The target is ribosomal-protein-S5-alanine N-acetyltransferase from Listeria, and the binder is a 63-residue miniprotein.

Target sequence: MKPLETKRLLLIEYTFEMIEATIKGISELEKVTGYDVSEDWPGIDFFFYLPYVLENVKNKPEMTKWTRLVVLKEEGIVIGEIGGQGNPDETGEIELGYSIVTDYQGHGYMKEALSGMIEWLLKQKKIKRIFARSFEQNTASIQVLKGTGFIYQEGHDEMQLGGKITLWELENK

Starting binder: MKSTFPTFLEVLKIAVKYLVDRLEEKIENGEPITEKDLEIVERVVDAAEEKIESGEDIDYNIG

Co-folded model of the target and the binder:
Amino acid sequence: MKPLETKRLLLIEYTFEMIEATIKGISELEKVTGYDVSEDWPGIDFFFYLPYVLENVKNKPEMTKWTRLVVLKEEGIVIGEIGGQGNPDETGEIELGYSIVTDYQGHGYMKEALSGMIEWLLKQKKIKRIFARSFEQNTASIQVLKGTGFIYQEGHDEMQLGGKITLWELENK
Amino acid sequence: MKSTFPTFLEVLKIAVKYLVDRLEEKIENGEPITEKDLEIVERVVDAAEEKIESGEDIDYNIG
Repeated sequence: MKPLETKRLLLIEYTFEMIEATIKGISELEKVTGYDVSEDWPGIDFFFYLPYVLENVKNKPEMTKWTRLVVLKEEGIVIGEIGGQGNPDETGEIELGYSIVTDYQGHGYMKEALSGMIEWLLKQKKIKRIFARSFEQNTASIQVLKGTGFIYQEGHDEMQLGGKITLWELENK
Repeated sequence: MKSTFPTFLEVLKIAVKYLVDRLEEKIENGEPITEKDLEIVERVVDAAEEKIESGEDIDYNIG
């Protein structure tokens, strides 16, 4: 797929080969993508999730169109990911997850990436609803959701291991 | 509405299966088990330990 471009970022398709390379290590991902990869990416949460992602893509190869690596253009470096979960091709619903390496947080990169991804998602005819979740204590994530047009969904809080998680839906026009 | 992201236990099951299947495949093909293979196993185990010790679930929204 063509990269999405924002002011500072490229959002590139996270292919099966790239997912495999990520599990193997940073140098393998650098080789496959041709970009540098931030030393601390992927974080432990996203890394732990990758075998699940890989199995999903094996069963549904088209799912790679919903997840992108976040590349900082100025440095030529992978700093994070943004992607969807669910069954969007069948349901029209997508739940977004995202991560940015700690050293690159606080610069507006995730808000910029999410805005670019949303702009692309809203052009996809099959996409009807866009959701995200955030632990209530995750102030940075909540500010990103507020700043990109997501509306907190009262009455849908869940208690999970680690605390209360809030549900956010992107307002449709 | 329930999250479409997997829980810690769902991820753990798949991660363990992935590791075992990968090693079995190498053994069946006569391929050596390398230090890199063991590092991947260690990293998955370390991730699981960290989540268990912290009492935290996987955070899919880190921004």

The site has two parts. A helical patch of the target presents F47, F48, Y49, P51 and Y52, with I23 and the acidic D45 nearby, and the binder's two helices lie against it. The binder's terminal loops reach the target's strands, around E95 to I100 and F131 to F135. All structures and binding outcomes here are computational estimates, and none has been measured.

The first round makes the binder change V44Y, which is expected to help. Valine, in the second helix, touches target F47 and F48. Tyrosine keeps both, reaches P51 and hydrogen bonds to the backbone of F47, while binder R43 gains a hydrogen bond to the backbone of target I23. The larger ring probably covers this nonpolar patch more fully. V44Y is carried forward.

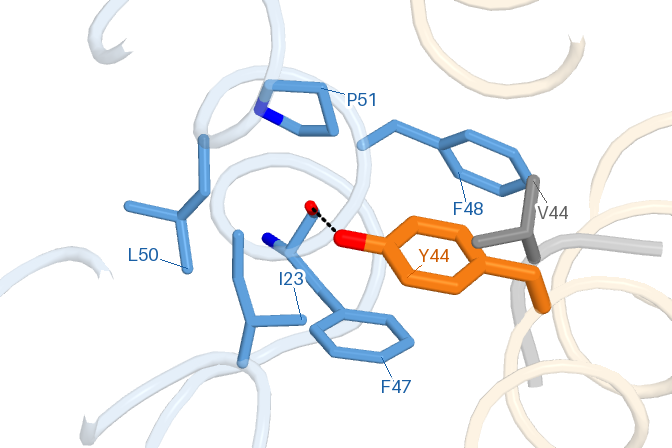
V44Y, with the old side chain in gray, the new one in orange, and target residues including F47, F48 and P51 in blue. In every panel, a dashed line is a polar contact in that particular model; the text goes by what most predictions agree on, which may be fewer bonds.

M1S, at the binder's N-terminus, makes no appreciable predicted difference. Methionine rests against target R129, F131 and L167. Serine gives up that packing but keeps the backbone hydrogen bond to target R133, suggesting that the side chain contributes little. M1 stays.

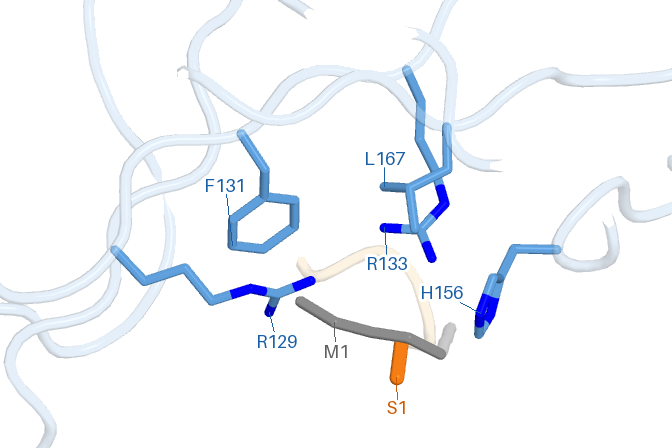
M1S beside target F131, R133 and L167.

Pairing K51Q with D59A brings a predicted loss. In the second helix, lysine's salt bridge to target D45 becomes a neutral hydrogen bond, with some packing against F48. In the C-terminal loop, aspartate touches target F135 and hydrogen bonds to N138 and, through its backbone, to D45, whereas alanine holds no lasting contact. Either loss of polar interactions could be responsible, and neither change is kept.

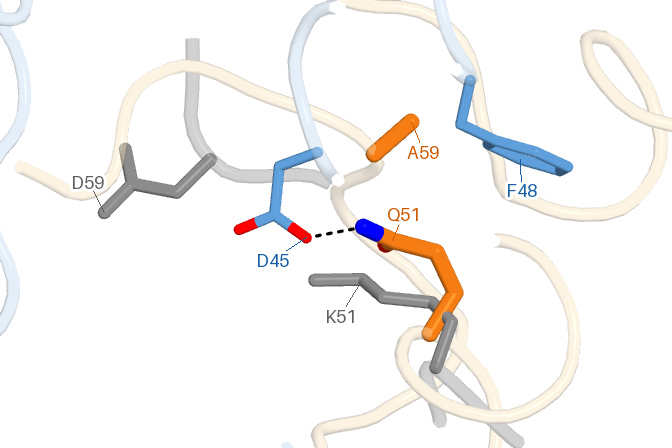
K51Q and D59A near target D45 and F48, with the old binder laid onto the new pose.

The next round combines F8V and G55L, and is expected to hurt. In the first helix, valine still meets target F48, though with less surface than phenylalanine offers. Leucine turns a glancing loop contact with target L161 into proper packing. The cost may come from losing an aromatic ring or from losing glycine's backbone freedom. Both changes are dropped.

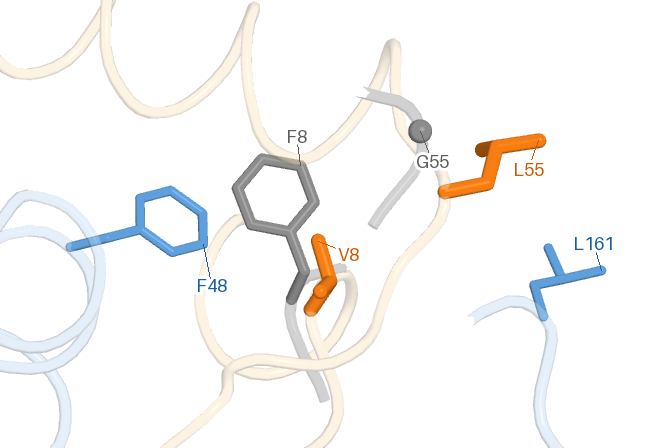
F8V and G55L with target F48 and L161.

With I58L, in the C-terminal loop, predicted binding stays level. Both isomers lie against target D45, so moving the side chain's branch seems to matter little. The best design so far keeps isoleucine.

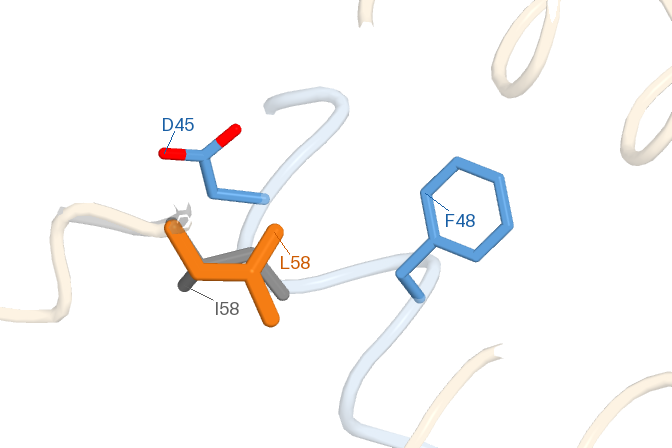
I58L next to target D45 and F48.

Y44F is predicted to be neutral. Removing the hydroxyl removes the hydrogen bond to the backbone of target F47, but the ring still covers F47, F48 and P51 and also touches I23. This suggests that the earlier gain over valine owes more to the ring than to the hydrogen bond. Y44 remains.

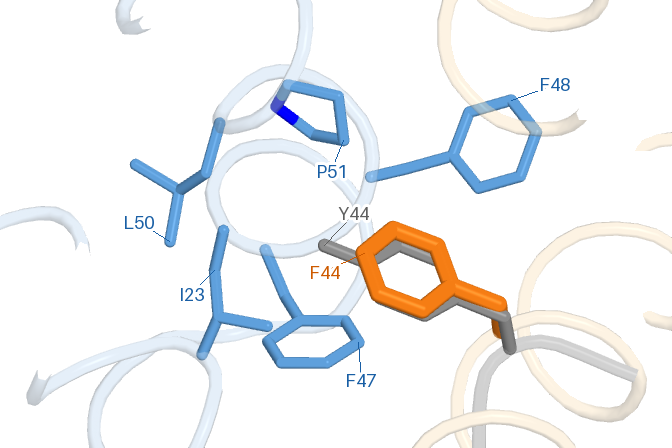
Y44F among target I23, F47, F48 and P51.

The change I27L, in the first helix, leaves the prediction about where it was. Neither side chain makes a persistent contact with the target, which probably explains the indifference. It is not adopted.

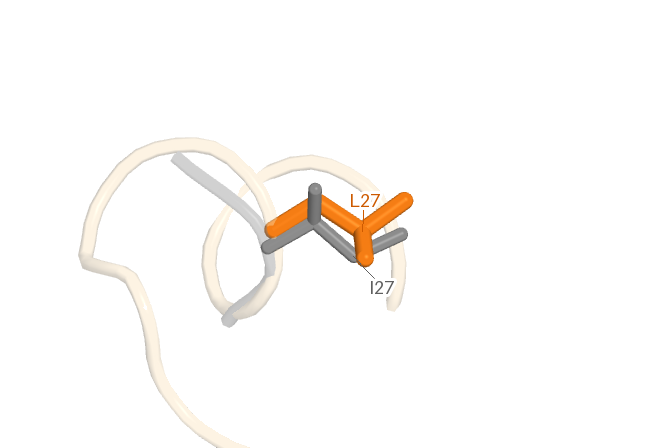
I27L, with no target residue close enough to be drawn.

In the same helix, I14Y gives a predicted gain. Isoleucine sits against target P51 and Y52, and tyrosine keeps these while extending to E55. Aromatic rings pack well against proline and other rings, so broader coverage is a plausible cause. Elsewhere, binder N61 gains a hydrogen bond to the backbone of target R133, while binder A15 loses touch with target P51. The best design so far now carries I14Y and V44Y.

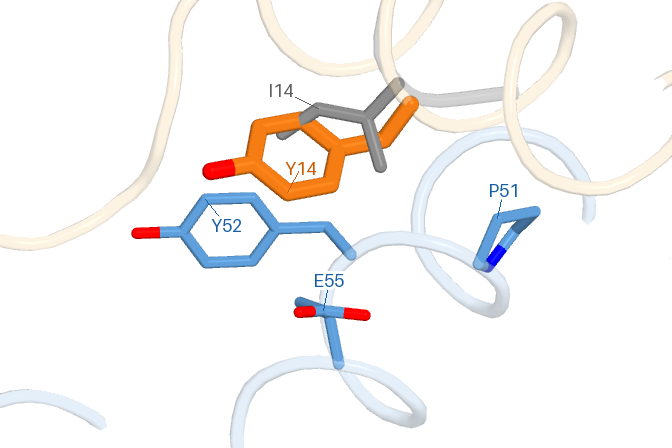
I14Y against target P51, Y52 and E55.

R43I, in the second helix, is expected to hurt. Both side chains touch target F47, but only arginine can donate the hydrogen bond to the backbone of target I23. That bond comes and goes in other rounds without a consistent penalty, so arginine's length and polarity may matter as well. R43 is retained.

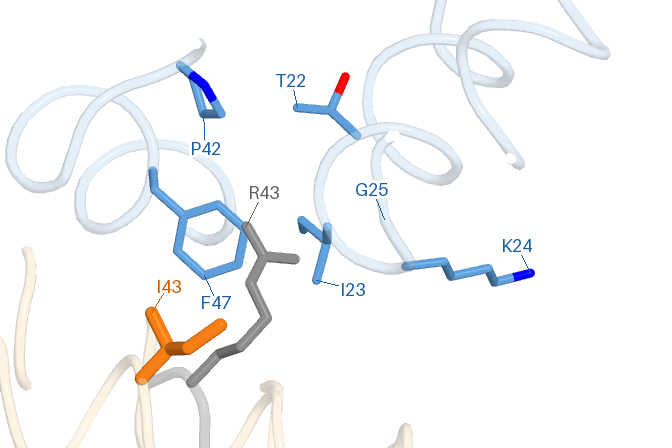
R43I near target I23, K24 and F47.

Together, P6F and I58K produce a large predicted loss. Phenylalanine meets target Y49 and Y52 just as proline does, but contacts shift along the N-terminal loop: binder F5 leaves target Y49, and binder M1 loses its hydrogen bond to target R133. Lysine, despite its charge, forms no salt bridge with target D45, giving up isoleucine's contact there and only grazing F135. Proline's rigidity may organize its loop, but the two effects cannot be separated. The pair is discarded.

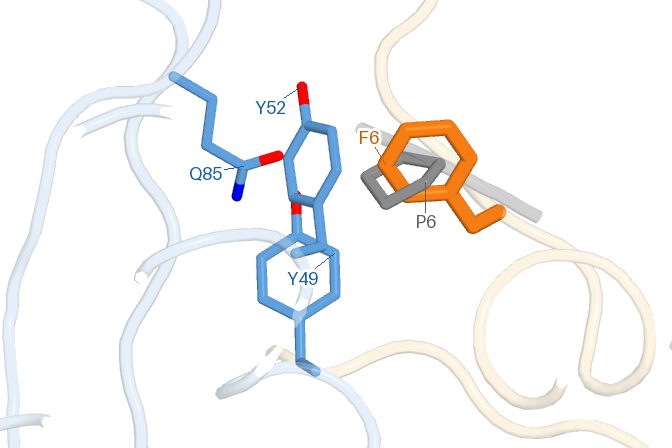
P6F with target Y49, Y52 and Q85.

I58L returns alongside G63A, with no clear shift in predicted binding. Leucine again lies against target D45. At the binder's C-terminus, glycine only brushes the target, while alanine's methyl group settles against M110, A140 and V144. Added contacts evidently do not guarantee a gain, and the pair is set aside.

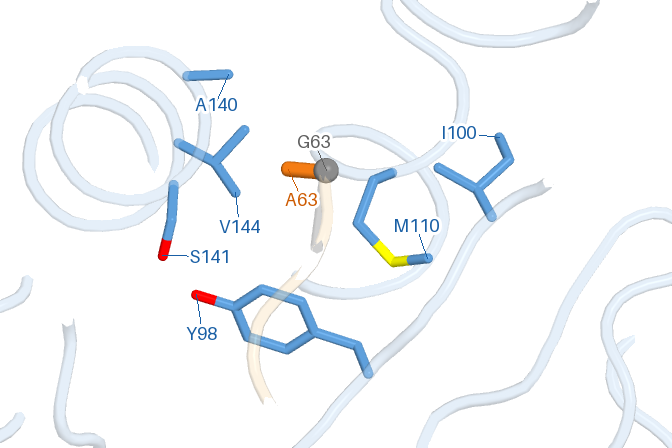
G63A facing target M110, A140 and V144.

Combining A47I with G63A is expected to help. In the second helix, binder A47 touches only target F48, whereas isoleucine spans target I44, F47 and F48. The new terminal alanine contacts target Y98, M110, A140 and V144. Since G63A brings no gain in the previous pairing, fuller hydrophobic packing by isoleucine is a reasonable guess, but A47I is not tested alone and the two may act together. Both join the best design so far.

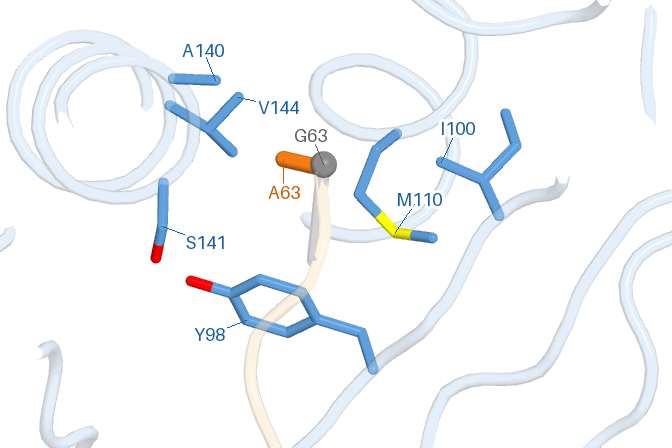
G63A among target Y98, M110, A140 and V144.

For I62V, the predicted effect is negligible. Either residue pairs its backbone with those of target Y98 and I100 and rests against S99. This loop position seems to work mainly through its main chain, which a slightly shorter side chain leaves intact. I62 stays.

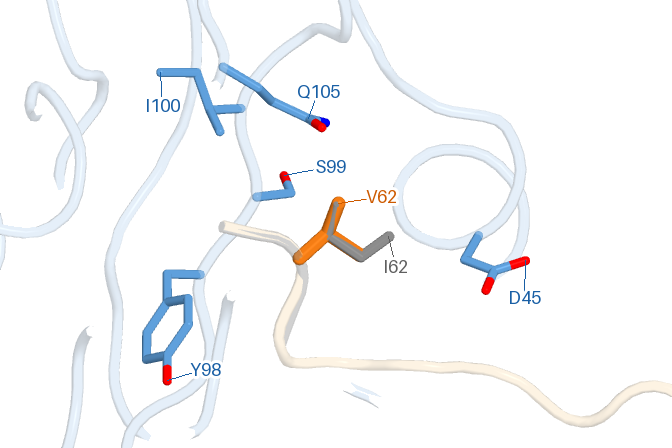
I62V along target Y98, S99 and I100.

A round with Y14F and K36T comes out even in the prediction. Phenylalanine preserves the contacts with target P51, Y52 and E55, suggesting that this hydroxyl is also dispensable. In the second helix, threonine loses lysine's packing and hydrogen bond at target K24, though binder I40 gains contacts with target I23 and K24 that may compensate. Neither change is taken up.

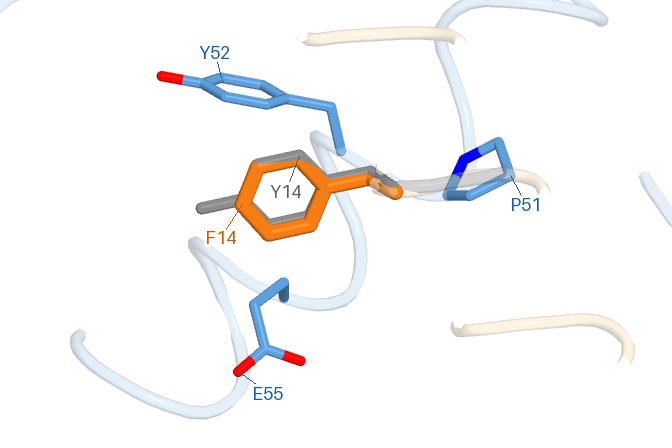
Y14F beside target P51, Y52 and E55.

F8I with Y44N is expected to hurt badly. Isoleucine still touches target F48. Asparagine also touches F48 and hydrogen bonds to its backbone, but abandons tyrosine's contacts with target I23, F47 and P51. Binder K17 gains a salt bridge to target E55, while binder D21 comes close to that like charge. The result fits a need for a large ring at binder position 44, although losing the ring at position 8 may share the blame. Both are rejected.

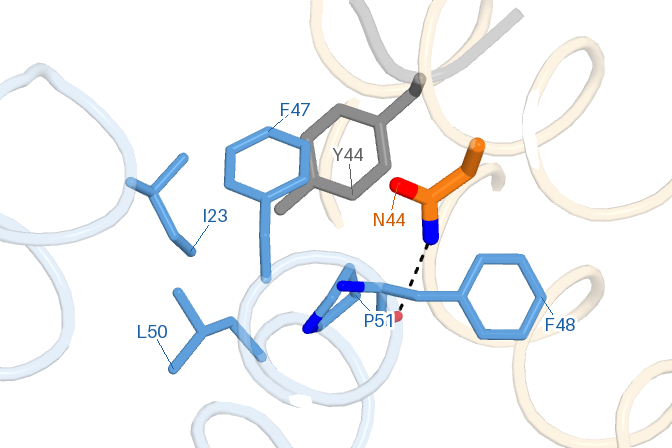
Y44N with target I23, F47, F48 and P51.

K36Y and N61R together give a predicted loss. Tyrosine reproduces lysine's contacts with target K24. In the C-terminal loop, arginine keeps most of asparagine's hydrogen bonds, loses the one to target Y98, and adds one to Q85 and a salt bridge to E95. Meanwhile, binder S3 loses its hydrogen bond to target E95, and binder M1 loses target F131 and R133. Arginine may be competing with the binder's own N-terminal loop, though this pair does not isolate it. Neither change is kept.

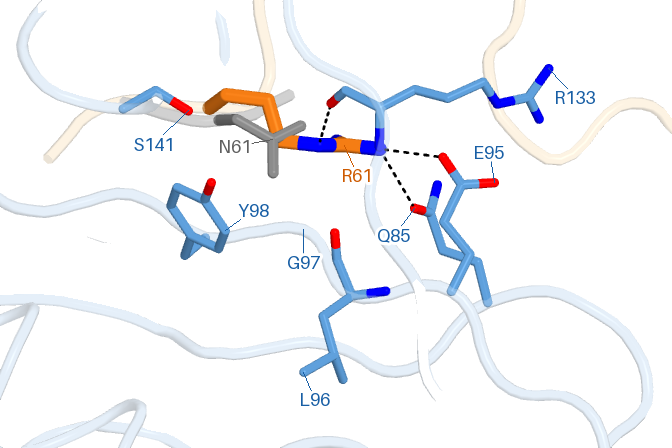
N61R near target Q85, E95, Y98 and R133.

The best design overall carries I14Y, V44Y, A47I and G63A. It is predicted to bind far better than the starting design, and its interface is modelled with confidence.

Final binder: MKSTFPTFLEVLKYAVKYLVDRLEEKIENGEPITEKDLEIVERYVDIAEEKIESGEDIDYNIA

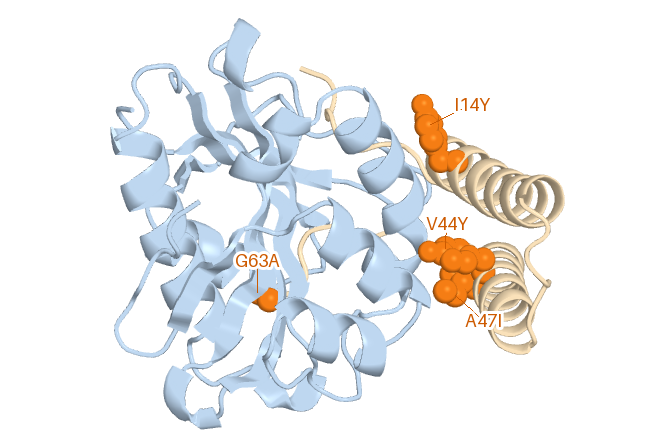
The final complex, with the target in pale blue, the binder in pale orange, and the side chains that differ from the start as orange spheres.

Against this target, the predictions favor broad nonpolar coverage of the helical patch from F47 to Y52. That means aromatic rings at binder positions 14 and 44, where tyrosine and phenylalanine appear similarly suitable, and isoleucine at 47, accompanied by a terminal alanine against target M110, A140 and V144. Around this core, they favor keeping binder R43 and, on the evidence of paired changes, the salt bridge from binder K51 to target D45 and the compact hydrogen-bonding binder residues D59 and N61.

Binder positions 1, 27, 58 and 62 tolerate the mild or side-chain-trimming changes tried singly, with 62 holding the target's strand through its backbone. The predictions argue against shrinking the rings at binder positions 8 and 44, replacing the loop residues P6 and G55 with bulky ones, and putting long positive side chains at 58 or 61, although each of those warnings comes from a round with two changes.